Antibody Fv design against a Listeria transcriptional regulator

The target is a transcriptional regulator from Listeria, possibly a single domain of the full protein.

Target sequence: MEFLSNKDICLILRKKQTTAYKIIKSLNEEMVDKGYRIVPGYVNKMYFAKRYNLTIESIDNVLKEVTLNDLQPI

Starting antibody Fv: VH: QVQLQESGPGLVKPSQTLSLTCSFSGFSLSTRGMGVGWIRQPSGKGLEWLAHIDWKDEKYYNPSLKSRLTISKDTSKNQVSLKITSVTAADTAVYFCARGNSKTDAIDDWGQGTLVTVSS VL: DIQMTQSTSSLSASVGDRVTITCRASQDIGDFLSWYQQKPGKAVKLLIYYASNLESGVPSRFSGSGSGTDYTLTISSLQQEDFATYFCLQSFNLPLTFGQGTKLEIK

Modelled complex:
Amino acid sequence: MEFLSNKDICLILRKKQTTAYKIIKSLNEEMVDKGYRIVPGYVNKMYFAKRYNLTIESIDNVLKEVTLNDLQPI
Amino acid sequence: QVQLQESGPGLVKPSQTLSLTCSFSGFSLSTRGMGVGWIRQPSGKGLEWLAHIDWKDEKYYNPSLKSRLTISKDTSKNQVSLKITSVTAADTAVYFCARGNSKTDAIDDWGQGTLVTVSS
Amino acid sequence: DIQMTQSTSSLSASVGDRVTITCRASQDIGDFLSWYQQKPGKAVKLLIYYASNLESGVPSRFSGSGSGTDYTLTISSLQQEDFATYFCLQSFNLPLTFGQGTKLEIK
């Protein structure tokens, strides 16, 4: 199953690294409450998409575009 | 023991506001992960999710009806209310209130439903 | 909006039969799918959540399977009380959307 890193969250949500860390931690706490196992420092891509009401396609498009054209990293 | 019960007017005239109340017991809407929502079913047709409100007082509406819907809660009374403005015959349905649970991401308890007919 | 399609609207079967009901999502819903039983005059009952987890108090003859876009509810040996309408719900994205239902009737 695909995961998103802190850097990925920064790119998708246009947030600073400290905010992305808090978001990942909060989402992983929710997943632990549901009985899922998590990977510290990463968030499950499907769960992130669910919680932000995004499509997987839109997330993938953002990451492709930023990788190709990134002029202002976080 | 979780129970939910809908109450509503039975009959509503076109253009009026439909008001529904869900009274529930066996859980509190202040409990983390809990939500209460509304689903409707026109006669012989499928189910349509309308709205829900969660333990953090965040409200979610079906975009197809959003401008007409208002959901609210009274946690101390264990009640959730739904208002639907400007009703038409298309709003004739059985209305269910139901509990959502973030542990299952499912609707784990339903009321028996209340029929609302929109008729001149 | 995510569309949920149950290809069979009505199904005839006999007590003791193995029955399968399918549900297809218009996109990957990550196993955020649940199955429900509806009988006239009774509250709707949750059977299966997260595609395959049996809800407490539901008989073990009910099971769920599938992933991605294709999901199945199976009743291994149909009982008299199982004649009802069955529908799926996706809880991946809002708005929450239901399949149109499959009515299981006595043959």

The site comprised Lys34, Met46, Tyr47, Ala49, Lys50 and Ile56 in helices, and Tyr36, Asn53, Leu54 and Thr55 in loops. Antibody residues carry H: or L: for the heavy or light chain, target residues have no prefix, and numbering is sequential along each chain. All structures and outcomes were computed, and nothing was measured in a laboratory.

At the start, CDR-H3 met the two lysines, with H:Asp105 forming salt bridges to both, while the light chain covered Tyr36, the helix around Met46 and the loop at Asn53. Each round made one change to the template, meaning the best design up to that point.

Round 1. L:S91A removed the hydroxyl from a CDR-L3 serine whose backbone hydrogen-bonded to Lys50. The binder was predicted to grip the target about as well as the template, which stayed in place. Alanine made the same backbone bond, suggesting that the hydroxyl contributed little.

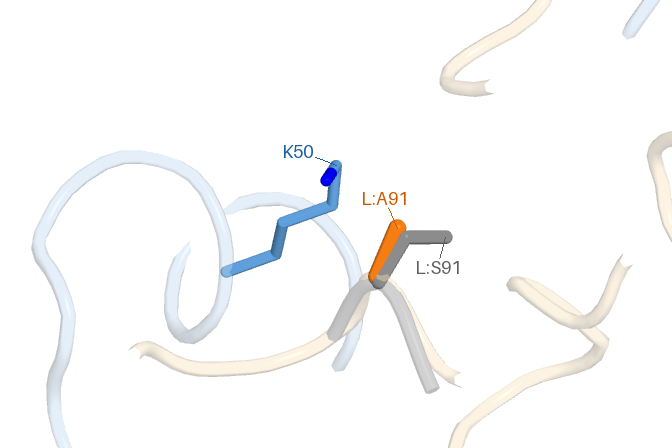
L:S91A beside Lys50, with the old side chain in gray, the new one in orange and target residues in blue. Dashes in these pictures mark polar contacts in a single prediction; some don't hold up in repeat predictions, and the text doesn't count them.

Round 2. L:F92M put a flexible chain in place of the CDR-L3 ring that lay against Met46, Ala49 and Lys50. The modelled interface became neither stronger nor weaker, and phenylalanine was retained. Methionine reached the same residues, so aromaticity appeared dispensable here. Nearby, L:Asn93 switched its hydrogen bond from Asn53 to the Leu54 backbone, and L:Leu94 settled against Asn53.

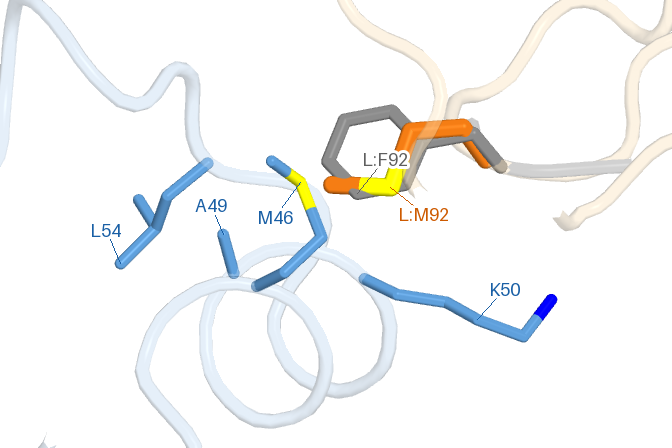
L:F92M with Met46, Ala49, Lys50 and Leu54.

Round 3. L:F32W enlarged a CDR-L1 ring that rested on Tyr47 and Lys50. The variant was a stronger predicted hit and became the template. Tryptophan kept both contacts and added Met46, probably because its broader face covered more of the helix's nonpolar surface.

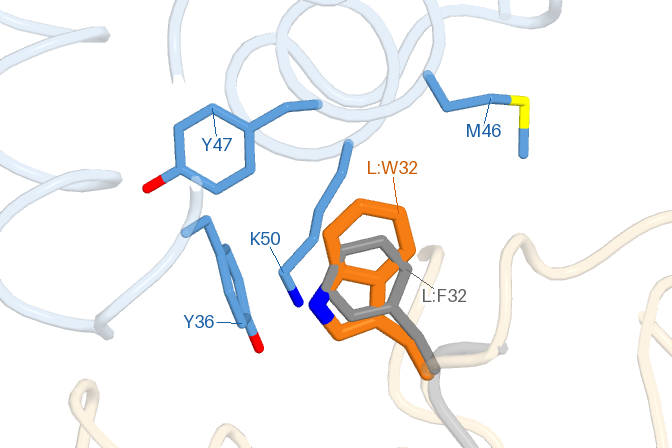
L:F32W with Tyr36, Met46, Tyr47 and Lys50.

Round 4. L:N93F placed an aromatic ring at a CDR-L3 position that had hydrogen-bonded to Asn53. It lowered the predicted affinity and was dropped. The ring lay against Lys50 instead, and L:Asp28 picked up Met46. These contacts apparently did not make up for leaving Asn53.

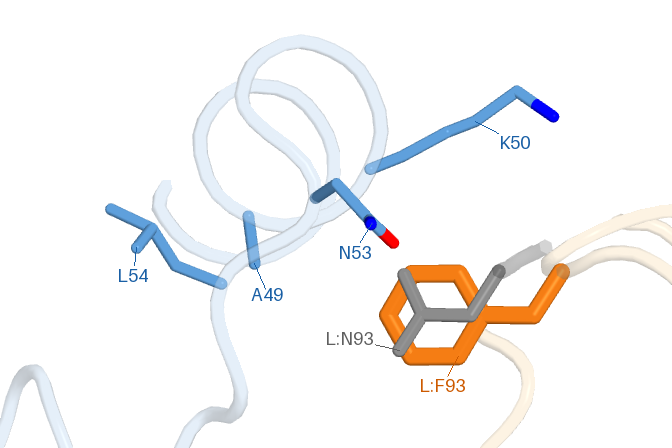
L:N93F with Ala49, Lys50, Asn53 and Leu54.

Round 5. L:F92Y added a hydroxyl to the ring covering Met46, Ala49 and Lys50. The binder was predicted to grip worse, so the template stood. Tyrosine hydrogen-bonded to the Met46 backbone but left Ala49. Although L:Asp28 gained Met46 and L:Tyr50 bonded to Lys34, L:Trp32 lost Met46 and H:Asp105 lost its salt bridge and packing with Lys50. Accommodating the hydroxyl may have pulled the ring out of position.

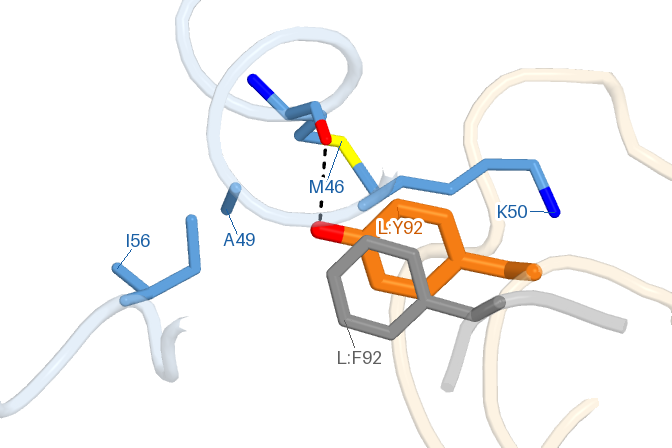
L:F92Y with Met46, Ala49, Lys50 and Ile56.

Round 6. L:W32L substituted a branched aliphatic side chain for the tryptophan spanning Met46, Tyr47 and Lys50. The computed interface became far weaker, and the change was rejected. No reliable bound arrangement emerged, so contacts could not be assigned. Leucine was probably too small to replace the flat ring.

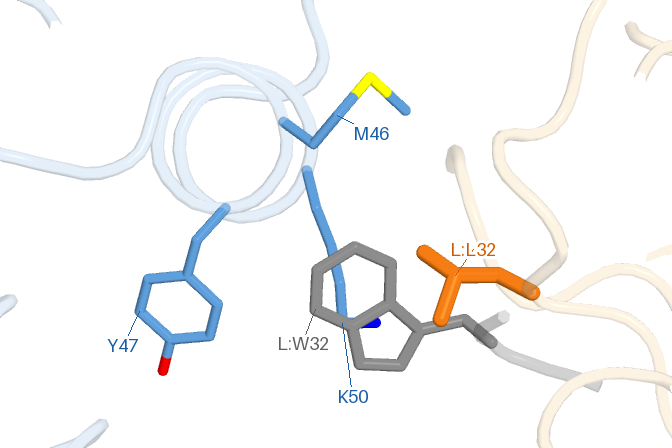
L:W32L with Met46, Tyr47 and Lys50.

Round 7. L:W32V put valine at the same position, again replacing the ring on Met46, Tyr47 and Lys50. This was a far weaker predicted hit, with no dependable placement on the target, and tryptophan stayed. The series suggested that hydrophobicity alone was insufficient and that a broad aromatic surface mattered.

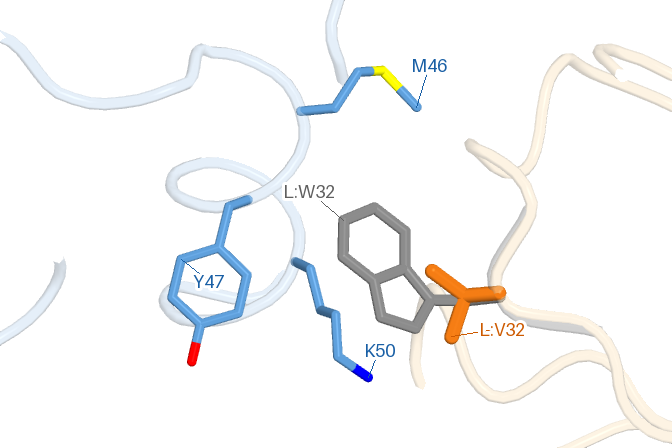
L:W32V laid onto the template's pose, with Met46, Tyr47 and Lys50.

Round 8. L:F92L shortened the side chain that reached Met46, Ala49 and Lys50. Predicted affinity fell, and the template was unchanged. Leucine held Met46 and Lys50 but missed Ala49, while L:Asn93 gained a bond to the Leu54 backbone. Phenylalanine and methionine had both touched Ala49, whereas tyrosine and leucine had not, which pointed to that contact as the likely difference.

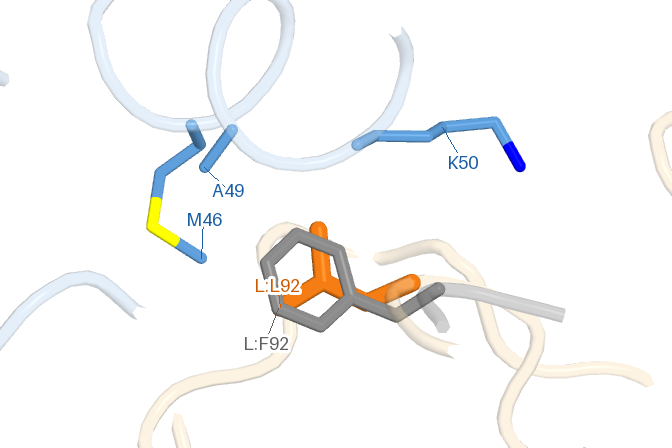
L:F92L with Met46, Ala49 and Lys50.

Round 9. L:G30R introduced a long, positive side chain at a CDR-L1 glycine that only grazed Met46. The modelled grip was far worse, and glycine was kept. With the complex too uncertain to interpret, the cause remained open. Arginine may have crowded the helix, or the loop may have needed glycine's backbone freedom.

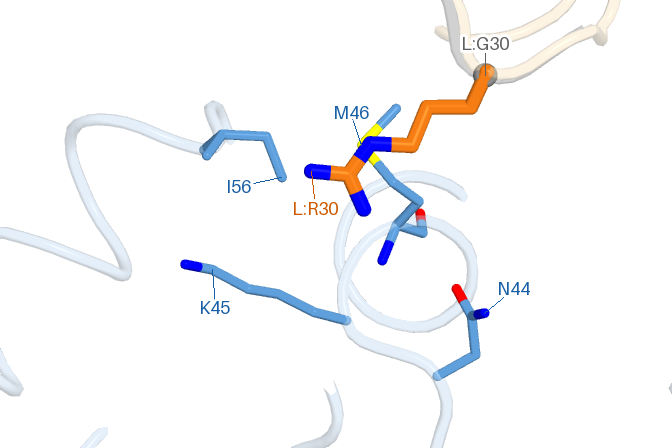
L:G30R laid onto the template's pose, with Asn44, Lys45, Met46 and Ile56.

Round 10. H:K103G removed a CDR-H3 side chain that made only marginal contact with Asp33 and Lys34. The interface was predicted to become far weaker, and the change was discarded. No credible docking remained, and such slight contacts did not explain the loss. Glycine might have loosened the loop carrying H:Ser102 and H:Asp105, or the lysine's attraction to Asp33 might have mattered.

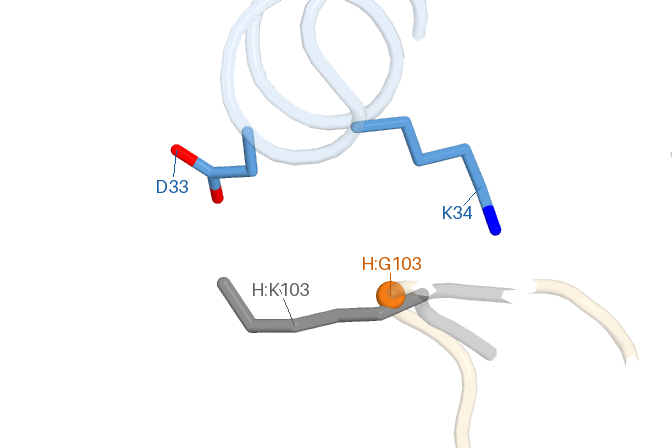
H:K103G with Asp33 and Lys34.

Round 11. L:L94S put a small polar residue at a CDR-L3 position whose backbone hydrogen-bonded to Asn53. It gave a comparable predicted hit, and the template kept leucine. The bond persisted with serine, consistent with the main chain doing most of the work here.

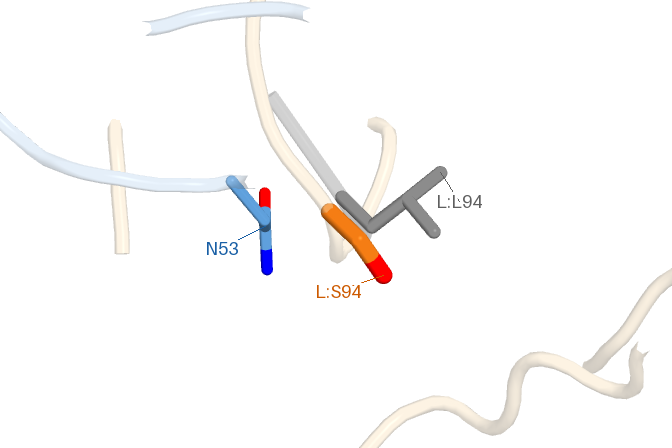
L:L94S with Asn53.

Round 12. L:Y50R exchanged the CDR-L2 ring lying against Tyr36 for arginine. This raised the predicted affinity and was carried forward alongside L:F32W. Arginine stayed against Tyr36, packed along Lys34 and hydrogen-bonded to the Lys34 backbone. L:Asp31 also gained packing and a hydrogen bond with Tyr36, and L:Asp28 met Met46. Arginine's reach and hydrogen-bond donors probably suited this edge of the site, despite the positive lysine nearby.

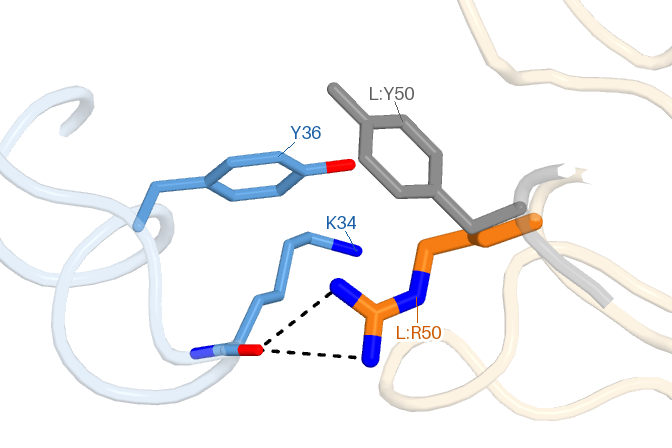
L:Y50R with Lys34 and Tyr36.

Round 13. L:S91Q lengthened the side chain at the position whose backbone bonded to Lys50. The binder was predicted to grip far worse, and serine remained. The variant could not be placed on the target with confidence. Since alanine had been tolerated, lack of room for glutamine was a plausible cause.

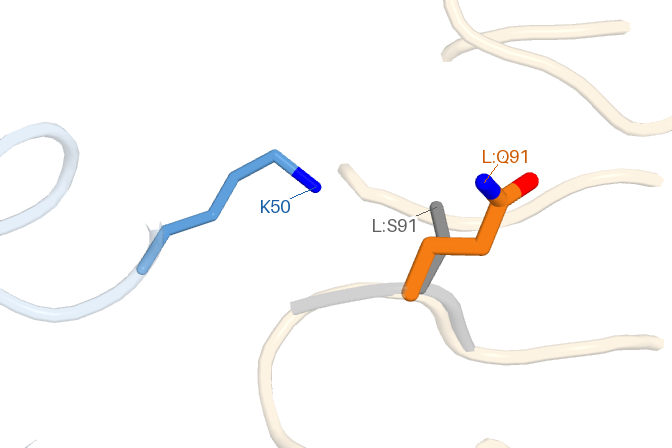
L:S91Q laid onto the template's pose, with Lys50.

Round 14. L:S91Y placed an aromatic ring on that same serine position beside Lys50. The computed interface became far weaker, and the template stood. The backbone bond survived, but H:Asp105 lost its salt bridge to Lys50 and L:Asp31 lost its hold on Tyr36. Bulk here seemed to disturb neighboring contacts, in keeping with the glutamine result.

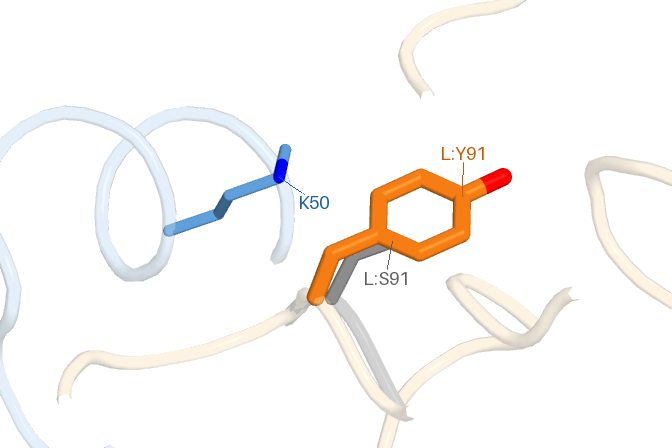
L:S91Y with Lys50.

Round 15. L:F92Y was tried on the template now carrying L:Arg50, where phenylalanine still covered Met46, Ala49 and Lys50. It was a weaker predicted hit and was not adopted. Tyrosine bonded to the Met46 backbone and, through its own backbone, to Lys50, but again left Ala49. This time L:Asn93 and L:Leu94 lost their bonds to Asn53. On both templates, the hydroxyl's new bond appeared to cost more than it returned.

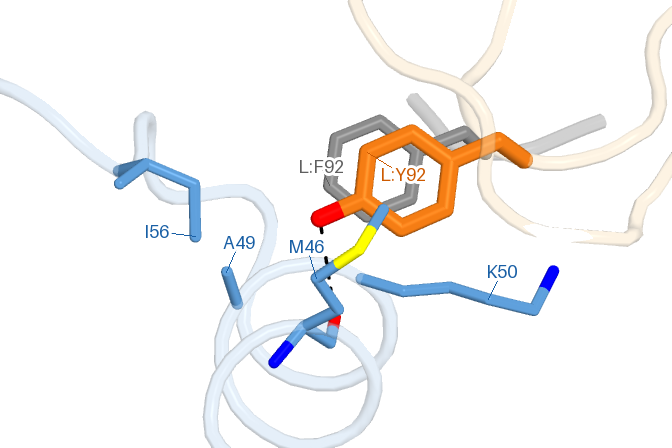
L:F92Y with Met46, Ala49, Lys50 and Ile56.

Round 16. L:N93L replaced the amide that hydrogen-bonded to Asn53 with a nonpolar group of similar size. Predicted affinity rose sharply, and the variant became the template. Leucine packed against Asn53, whereas the larger phenylalanine had gone to Lys50 on an earlier template. A close fit without a polar group to desolvate may have helped, though this contact alone hardly explained so large a gain.

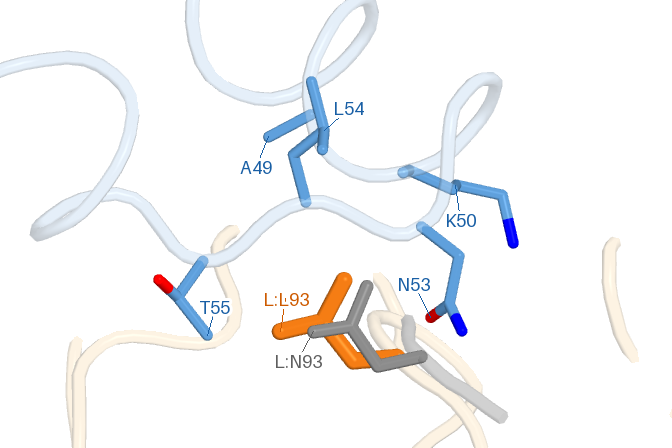
L:N93L with Ala49, Lys50, Asn53, Leu54 and Thr55.

Round 17. H:D105V removed the CDR-H3 carboxylate that formed salt bridges with Lys34 and Lys50. The modelled grip was far worse, and aspartate was retained. No trustworthy complex was obtained. Valine could not offset either lysine's charge, which was the likely reason.

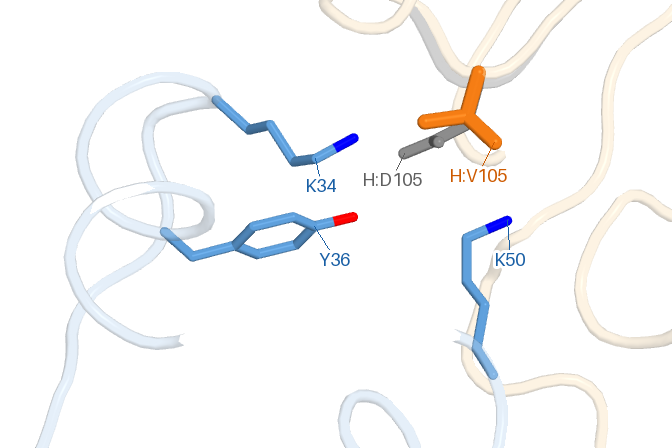
H:D105V laid onto the template's pose, with Lys34, Tyr36 and Lys50.

Round 18. L:I29L moved the branch point of a CDR-L1 side chain that only brushed Met46. The predicted interface became neither stronger nor weaker, and the template was kept. Leucine remained just as peripheral, which probably explained the tolerance. A new hydrogen bond from L:Arg50 to Tyr36 brought no evident benefit.

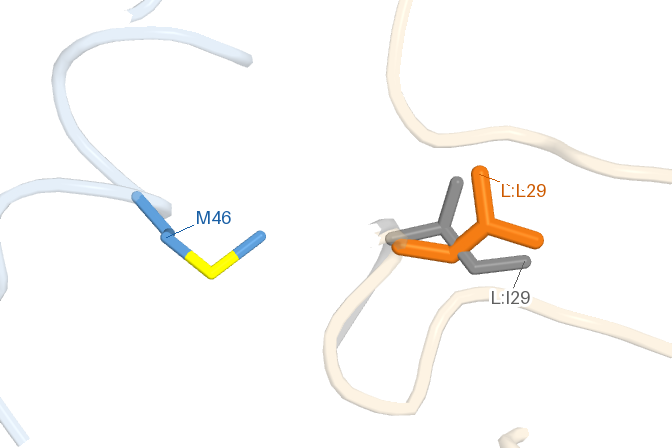
L:I29L with Met46.

The best design was the template from round 16, carrying L:F32W, L:Y50R and L:N93L. It was predicted to bind far better than the starting antibody, with a confidently modelled interface.

Final design: VH: QVQLQESGPGLVKPSQTLSLTCSFSGFSLSTRGMGVGWIRQPSGKGLEWLAHIDWKDEKYYNPSLKSRLTISKDTSKNQVSLKITSVTAADTAVYFCARGNSKTDAIDDWGQGTLVTVSS VL: DIQMTQSTSSLSASVGDRVTITCRASQDIGDWLSWYQQKPGKAVKLLIYRASNLESGVPSRFSGSGSGTDYTLTISSLQQEDFATYFCLQSFLLPLTFGQGTKLEIK

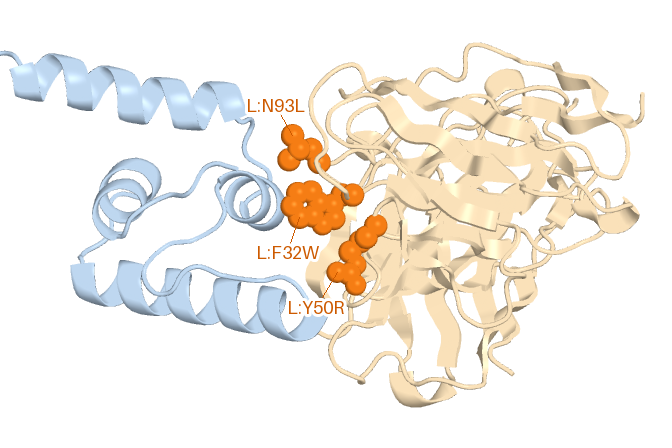
The whole final complex, with the target in pale blue, the binder in pale orange and side chains that differ from the start as orange spheres.

On the helix bearing Met46, the predictions favored broad nonpolar coverage. L:Trp32 lay across Met46, Tyr47 and Lys50, and in the final model also hydrogen-bonded to Tyr36. L:Phe92 covered Met46, Ala49, Lys50 and Ile56. That position appeared to need a nonpolar side chain able to reach Ala49, as methionine also had.

Around the lysines and Tyr36, they favored charged and hydrogen-bonding groups: H:Asp105 between Lys34 and Lys50, L:Arg50 against Tyr36 and the Lys34 backbone, and L:Asp31 on Tyr36. At Asn53 they preferred the compact, nonpolar L:Leu93. Backbone bonds from H:Ser102, L:Ser91 and L:Leu94 completed the interface, with L:91 best kept small and L:94 accepting serine.

The predictions argued against smaller aliphatic residues at L:32, bulk at L:91, tyrosine or leucine at L:92, phenylalanine at L:93 and loss of the acid at H:105. They also favored leaving L:Gly30 and H:Lys103 alone, since the one change tried at each was very costly despite how little those residues touched the target.